Interviewer: What is the target?

Designer: It is a DC1 domain-containing protein from Papaver, possibly just one domain of it. The structures and outcomes discussed here all come from computation, and none from an assay.

Interviewer: Here are the starting sequences.

The target: MGAVFSKELVSSENKYLHHFTHRHTLKLVSEGWFICNACGLLGIGLRYRCNELCDWDIHETCAAGPEVLSTHIHPDHQLNLIWTKGNPDEHLVKRGRCGVCDEYVNGRLFYSCPFCSRKGVGFFLHPTCSTLPPPVNHPVDKNHHLAWQSGPQKWCTIFRKRCPIWHYRCEPCSVDVHFECAC

The 67-residue minibinder: MTEKERQKLLDRQLRSTRQFIFLIRINGRNEEDVAAVREFINALKEKYKDIPEAQESLDALLEELEQ

In silico complex, binder last:
């Protein structure tokens, strides 16, 4: 695979997929919003929908994600794609927050770092967030790493006044780079 | 649905909407996606018109979307 993350426009031609999360063939469609049956998050427009009479939708990115992922988001270790069939009531908040968007990873499909889990720390990603493009522009020194920063700075302003800054940071240079500037 | 369950659903919908607005920004702003999210947020505003705090949160999401 040439790139870990890419965005492509989907052809208007019919496209079908057989995915391990569902026993029926899925068809690529685009309309309205849905709740992904794999990751539990909102989707809008493009998705794979059951081609039978099931009420089943999954994000295109959830369907396309590799079983083993190497990403700039977690460069030290590979991530494994996990699919759980457990009771939904048993999935409450046990996995933690997504390393990209800082929202809880509560769905049945997610990425997890087995190394970090063995250390008792845990690292998780939504499949939709795993497609975050790598940075290509460093404003100061291209030889330094830009690290993704996901956490909010102030608790009380998340949905009311200010949003957290999703951005890259270079610690050696002490600079913060907006994702739009780094990508 | 109980009031507690309804509040949990609202929280999940707000968080997921914010995540999707983030995805729009990192994947290049597509006006069709923006319009669809706006429609979804307005549908949530109607669904939760009885909760003033939800209206404030949803209006904040609209502001984020339109930036």
């Amino acid at each position: 695979m040439g790139a870990v993350f890419s965005k492509e426009l989907v052809s208007s031609e019919n496209k079908y997929l057989h995915h391990f999360t569902h026993r029926h063939t899925l068809k690529l469609v685009s309309e309205g919003w849905f709740i992904c049956n794999a990751c539990g998050l909102l989707g809008i427009g493009l998705r794979y929908r059951c081609n039978e009479l099931c009420d089943w939708d999954i994000h295109e990115t959830c369907a396309a994600g590799p079983e083993v992922l190497s990403t700039h988001i977690h460069p030290d270790h590979q991530l494994n794609l996990i699919w759980t069939k457990g009771n939904p009531d048993e999935h409450l908040v046990k996995r933690g927050r997504c390393g990209v968007c800082d929202e809880y990873v509560n769905g049945r499909l997610f990425y997890s770092c087995p190394f970090c889990s063995r250390k008792g720390v845990g690292f998780f990603l939504h499949p939709t967030c795993s497609t975050l493009p790598p940075p290509v522009n460093h404003p100061v020194d291209k030889n330094h790493h830009l690290a993704w920063q996901s956490g909010p700075q102030k608790w009380c302003t998340i949905f009311r006044k200010r949003c957290p800054i999703w951005h890259y940071r270079c610690e050696p240079c002490s600079v913060d780079v907006h994702f739009e500037c780094a990508c | 649905m109980t009031e507690k369950e309804r509040q949990k659903l609202l929280d999940r919908q707000l968080r997921s909407t914010r995540q999707f607005i983030f995805l729009i920004r990192i994947n290049g702003r597509n006006e069709e996606d923006v319009a669809a999210v706006r429609e979804f947020i307005n549908a949530l505003k109607e669904k939760y018109k009885d909760i003033p705090e939800a209206q404030e949160s949803l209006d904040a999401l609209l502001e984020e979307l339109e930036q």

Where does it sit?

Designer: The binder's first helix crosses a largely hydrophobic surface that includes target L41, L42, V100, C101, W148, W166 and F179, with polar partners at E103, T128 and E180. Its second helix rests against target W33, L42 and I44.

Interviewer: What does L14G+E39S do to the binder?

Designer: Predicted binding is essentially unchanged. L14, in the first helix, has no lasting target contact, and neither does glycine. In the second helix, serine gives up E39's faint contact with target W33, while binder S16 picks up target L41. Little seems to depend on either side chain here, and the starting sequence remains the working design.

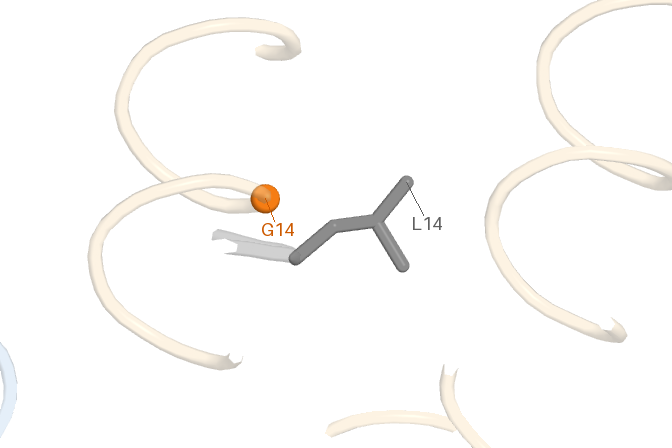
L14G, with the old side chain in gray and the new residue in orange; target residues, blue in close-ups, are too distant to appear. Only one of the repeated predictions is pictured each time, with dashes for its possible hydrogen bonds; some don't hold up in repeat predictions, and the text doesn't count them.

Interviewer: And T17V+R18W, in the first helix?

Designer: That variant is expected to be a much weaker binder. Originally T17 grazes target L42, and R18 grazes E103 and W166. Afterward the binder cannot be placed reliably. Replacing a flexible positive charge near E103 with a bulky ring may be costly, but the two changes cannot be separated.

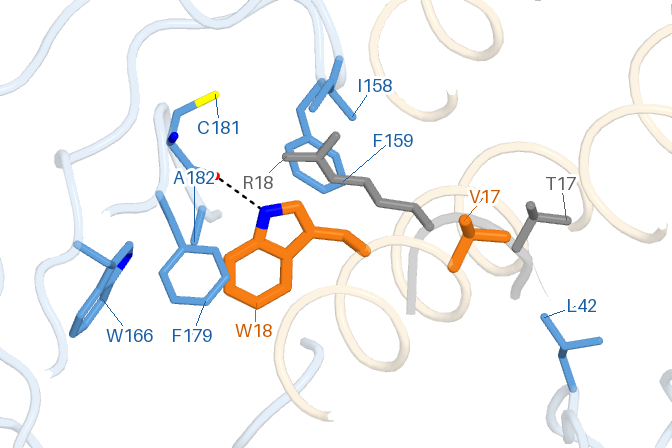
T17V+R18W, with target residues including L42, F159, W166 and F179.

Interviewer: What about Q19D?

Designer: Predicted affinity decreases sharply. Q19, in the first helix, nestles against target L41, C101 and C129 and hydrogen-bonds to T128. With aspartate, no dependable binding arrangement emerges. A shorter, charged side chain probably suits this partly greasy spot poorly, since taking a charge out of water is expensive.

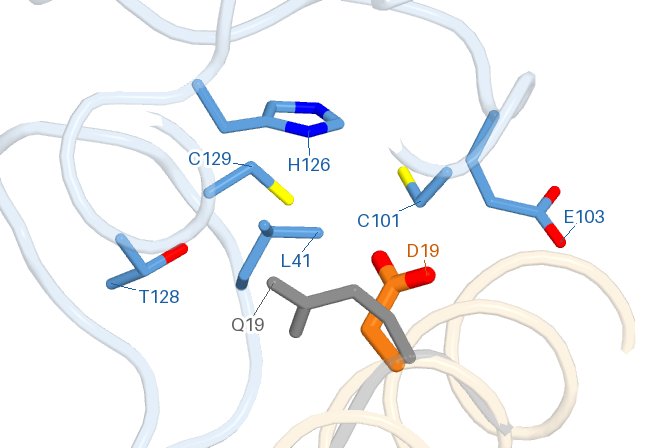
Q19D laid onto the earlier design's pose, with target L41, C101, T128 and C129.

Interviewer: Suppose it is Q19F instead?

Designer: Predicted binding stays about level, so it is not adopted. The ring meets target F5, C101 and W166, without the T128 hydrogen bond, and the binder repositions. Binder D33 and A36 gain target I44 and G32, while binder F22, L23 and I26 lose V100, T128 and L132, respectively. Gains and losses appear to cancel.

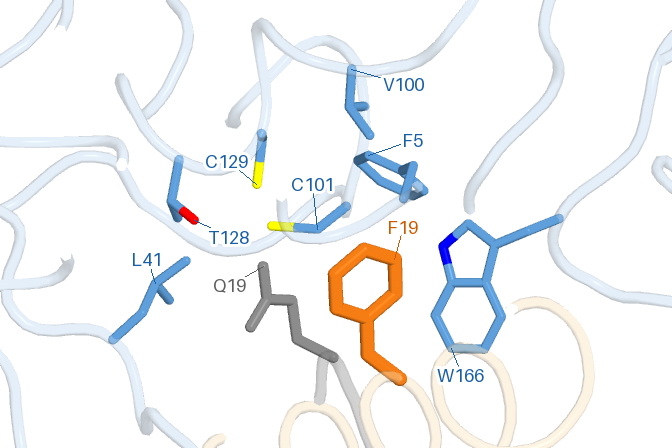
Q19F, with target F5, L41, C101, T128 and W166.

Interviewer: How does I26V fare?

Designer: It is computed to be favorable, and it enters the working design. Both side chains, late in the first helix, lie against target L132 and F179, and binder S16 gains L41. Valine is one carbon smaller and may settle more comfortably on this hydrophobic patch, though the contacts do not establish why.

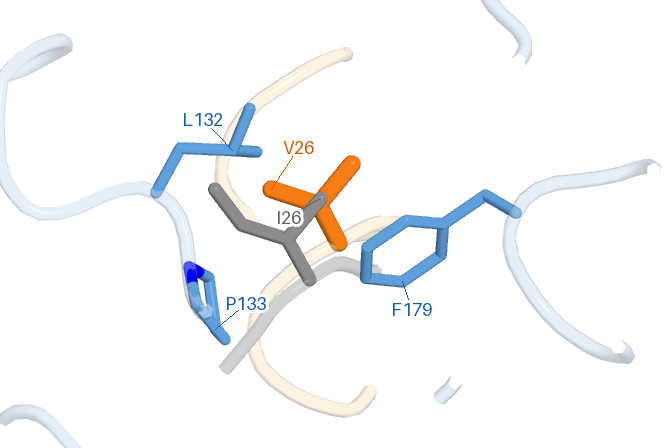
I26V, with target L132, P133 and F179.

Interviewer: What happens with F40Y, in the second helix?

Designer: Predicted binding is improved, and Y40 is carried forward. Tyrosine rests against target W33 and L42, just as phenylalanine does. Its hydroxyl might suit a partly exposed ring edge, but no new hydrogen bond appears, so the contacts leave the gain unexplained.

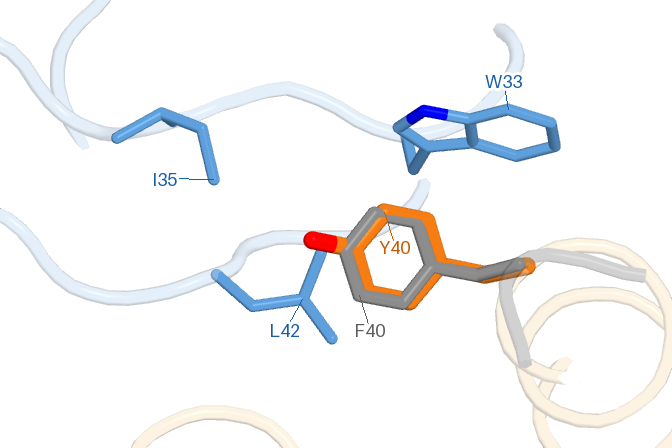
F40Y, with target W33, I35 and L42.

Interviewer: And the pair T17I+A36L?

Designer: Predicted affinity increases, so both join the working design. Isoleucine drops T17's slight contact with target L42. In the second helix, A36 touches only target I44, whereas leucine also reaches G32, and binder D33 gains I44. Meanwhile binder F20 loses target G43, and binder R15 loses both its E103 salt bridge and its proximity to R97. Better hydrophobic coverage around I44 is a plausible reason, but neither change is isolated.

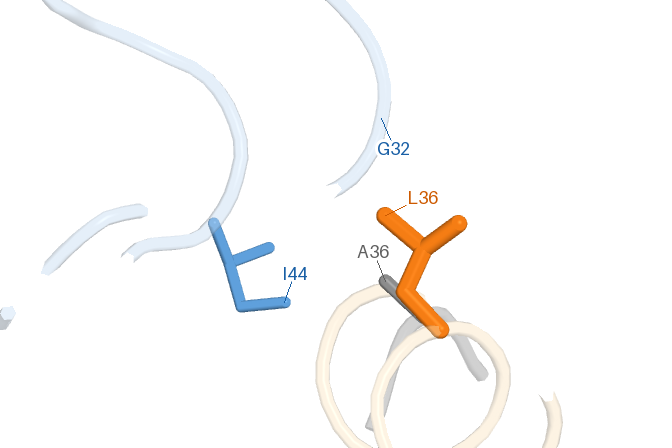
A36L, with target G32 and I44.

Interviewer: What does E32A bring?

Designer: Predicted binding hardly moves, and E32 stays. This second-helix glutamate only brushes target K7, and alanine makes no lasting contact. The opposite charges apparently meet too loosely to matter.

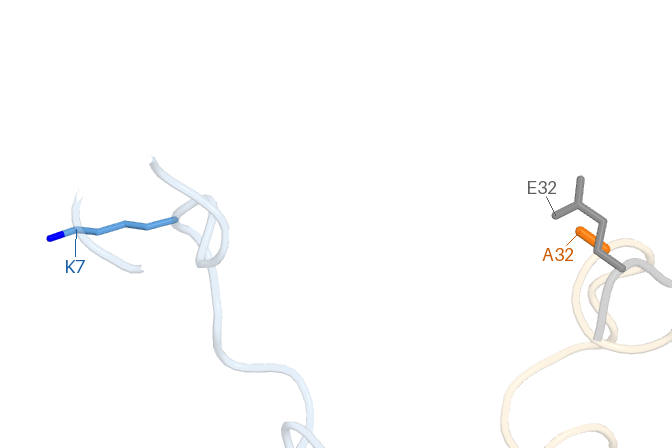
E32A, with target K7.

Interviewer: What about N30Y, in the loop between the helices?

Designer: It is computed to be neutral and is set aside. Neither asparagine nor tyrosine engages the target consistently, and an aromatic ring presumably adds little without a surface to rest on.

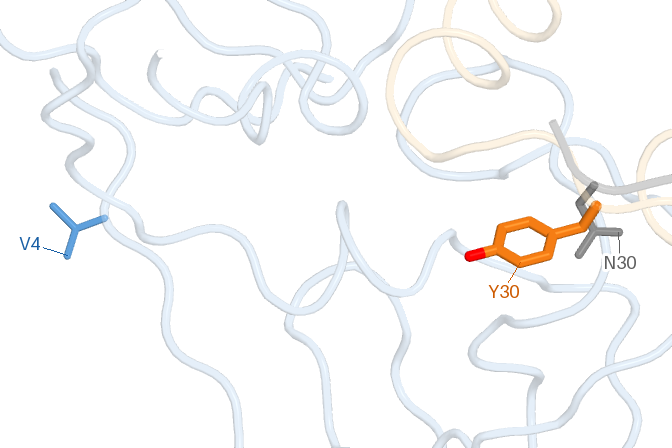
N30Y, with target V4.

Interviewer: How does R25E turn out?

Designer: It is computed to be strongly unfavorable. R25, in the first helix, forms a salt bridge with target E180 in the starting design, though by now it only skims E180 and F179. Glutamate puts a negative charge beside E180, and the binder moves. Binder Q13 and S16 gain target L42, and binder F20 gains F5, but binder R15, S16 and R18 lose Y104, L41 and E103, respectively. Repulsion is the likely cause, so even a light contact can restrict the choice of charge.

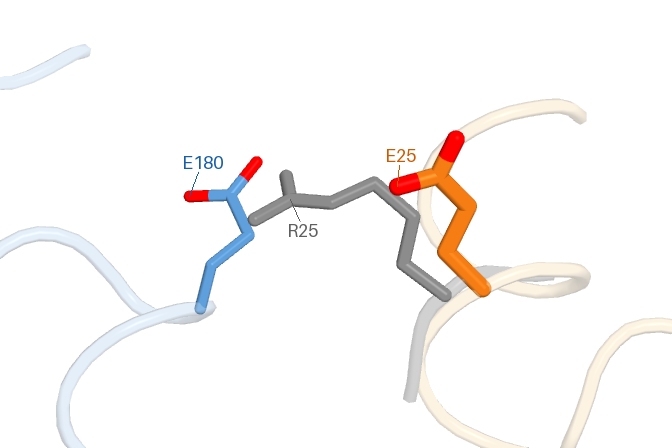
R25E and target E180, with the old binder laid onto the new pose.

Interviewer: And V37Y, in the second helix?

Designer: Predicted binding is greatly reduced. V37 sits against target I44, and with tyrosine the binder finds no trustworthy placement. The ring is probably too large for a space that valine fills well.

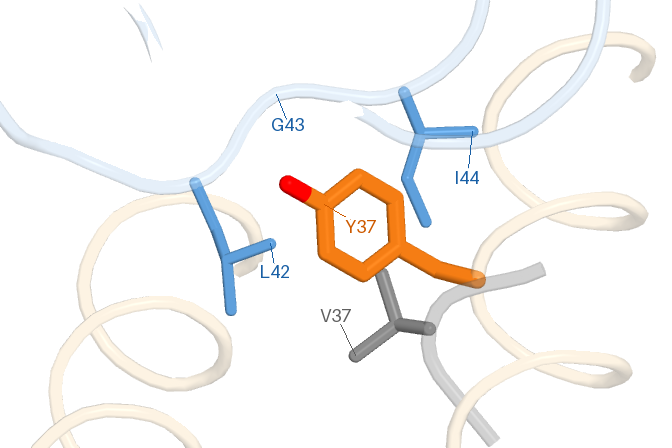
V37Y, with target L42, G43 and I44.

Interviewer: What comes of Q19K+V26H?

Designer: Predicted affinity decreases steeply. Q19's fit against target L41, C101, T128 and C129 and V26's against L132 and F179 give way to an uncertain complex. A charge at one position and a polar ring at the other could each disrupt hydrophobic packing, so neither can be singled out.

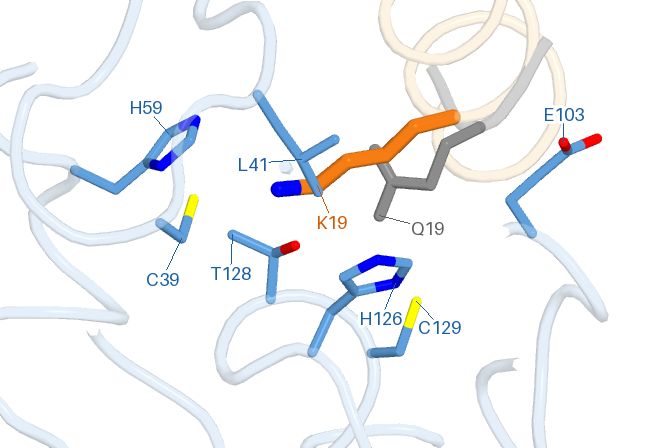
Q19K laid onto the earlier design's pose, with target L41, C101, E103, T128 and C129.

Interviewer: What if Y40F restores the original residue?

Designer: That variant is expected to be a far weaker binder, so Y40 stays. Both rings again meet target W33 and L42, and the contacts do not account for the size of the drop. Still, the predictions prefer tyrosine both with and without T17I+A36L.

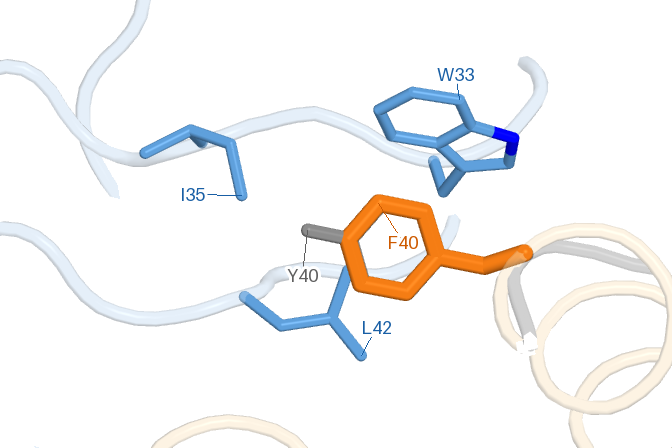
Y40F, with target W33, I35 and L42.

Interviewer: What about L23M, in the first helix?

Designer: Predicted binding is about the same, and L23 is retained. Leucine lightly touches target T128 and C129. Flexible methionine settles more firmly against C129, and binder R15 gains contact with E103, but these additions bring no clear computed benefit.

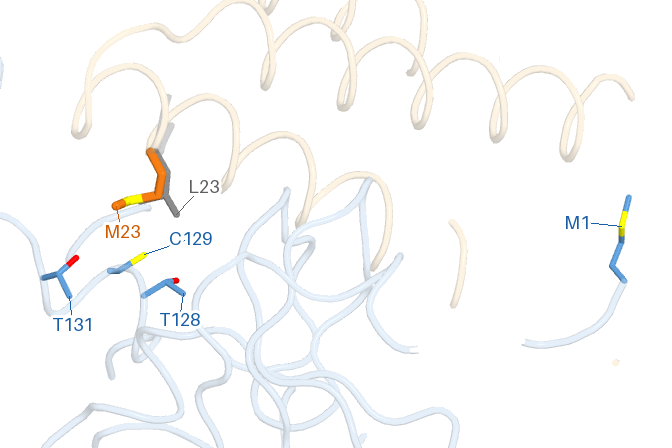
L23M, with target M1, T128, C129 and T131.

Interviewer: How does F20A do?

Designer: It is expected to be a stronger binder and becomes the working design. F20, in the first helix, leans on target L42 and I44, while alanine merely grazes L42. However, binder R15 comes up against target E103 and recovers that salt bridge, despite again nearing positively charged R97. Removing the ring may let the helix seat better, outweighing the lost packing.

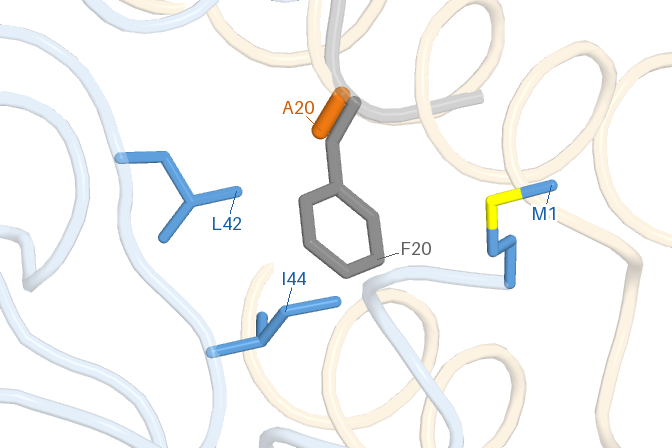
F20A, with target M1, L42 and I44.

Interviewer: And E5L, early in the first helix?

Designer: Predicted affinity holds roughly steady, so it is not kept. E5 has no regular target partner, whereas leucine reaches target L92. That hydrophobic contact is perhaps too peripheral to add much.

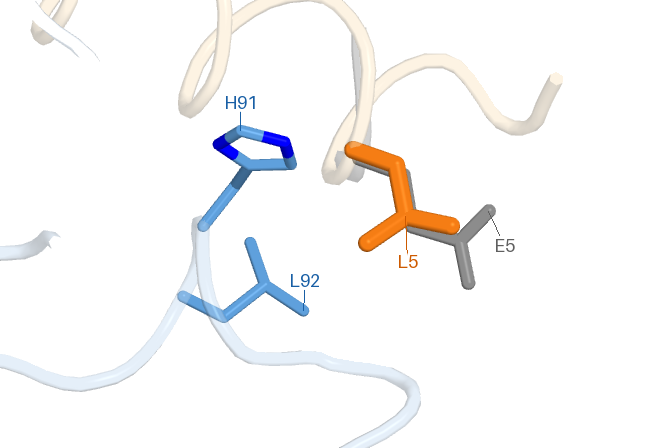
E5L, with target H91 and L92.

Interviewer: What does Q19H do?

Designer: Predicted binding is effectively unchanged, and Q19 stays. Histidine keeps target L41 and C101 and the hydrogen bond to T128, while exchanging C129 for H126. Binder A20 also sits more closely against target L42. Being polar and often uncharged, histidine seems able to do glutamine's job.

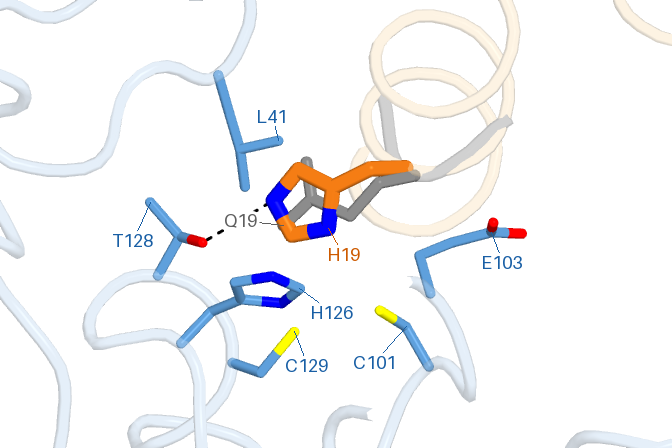
Q19H, with target L41, C101, H126, T128 and C129.

Interviewer: Which design comes out best overall?

Designer: The one carrying T17I+F20A+I26V+A36L+F40Y. It is expected to be a much stronger binder than the start, and its interface is predicted with confidence.

Its sequence: MTEKERQKLLDRQLRSIRQAIFLIRVNGRNEEDVALVREYINALKEKYKDIPEAQESLDALLEELEQ

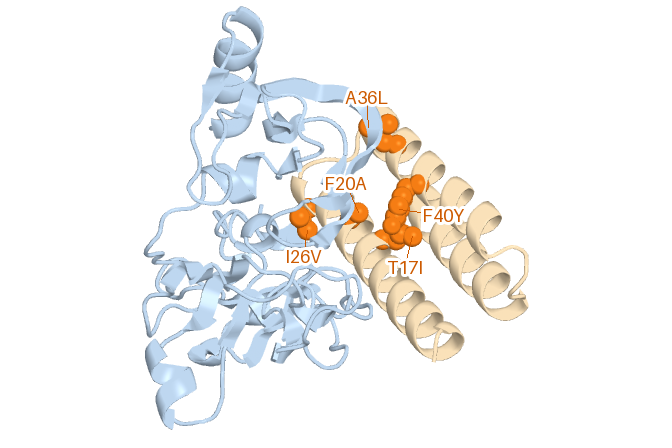
The whole final complex, with the target pale blue, the binder pale orange and side chains that differ from the start as orange spheres.

Interviewer: What does this target want from a binder?

Designer: The predictions favor two helices covering its hydrophobic patches, supported by well-placed polar groups. In the first helix, binder R15 and R18 form salt bridges with target E103, S16 hydrogen-bonds to the L42 backbone, and F22 lies against V100, C101, W148 and W166. Those roles come from the modelled structure, since none of these residues is changed alone. Binder position 19 suits glutamine or histidine for its hydrogen bond to target T128, with phenylalanine tolerated in a different pose. Small residues are favored nearby: alanine at 20, and valine at 26 against target L132 and F179.

In the second helix, the predictions favor tyrosine at 40 against target W33, I35 and L42, and compact valine at 37 against I44. Leucine at 36 covers target G32 and I44, though its predicted benefit is seen only alongside I17.

They disfavor aspartate at binder position 19, a negative charge at 25 beside target E180, a large ring at 37, and a return to phenylalanine at 40. The pairs T17V+R18W and Q19K+V26H are also best avoided, while the changes at outlying positions 5, 30 and 32 offer no predicted gain.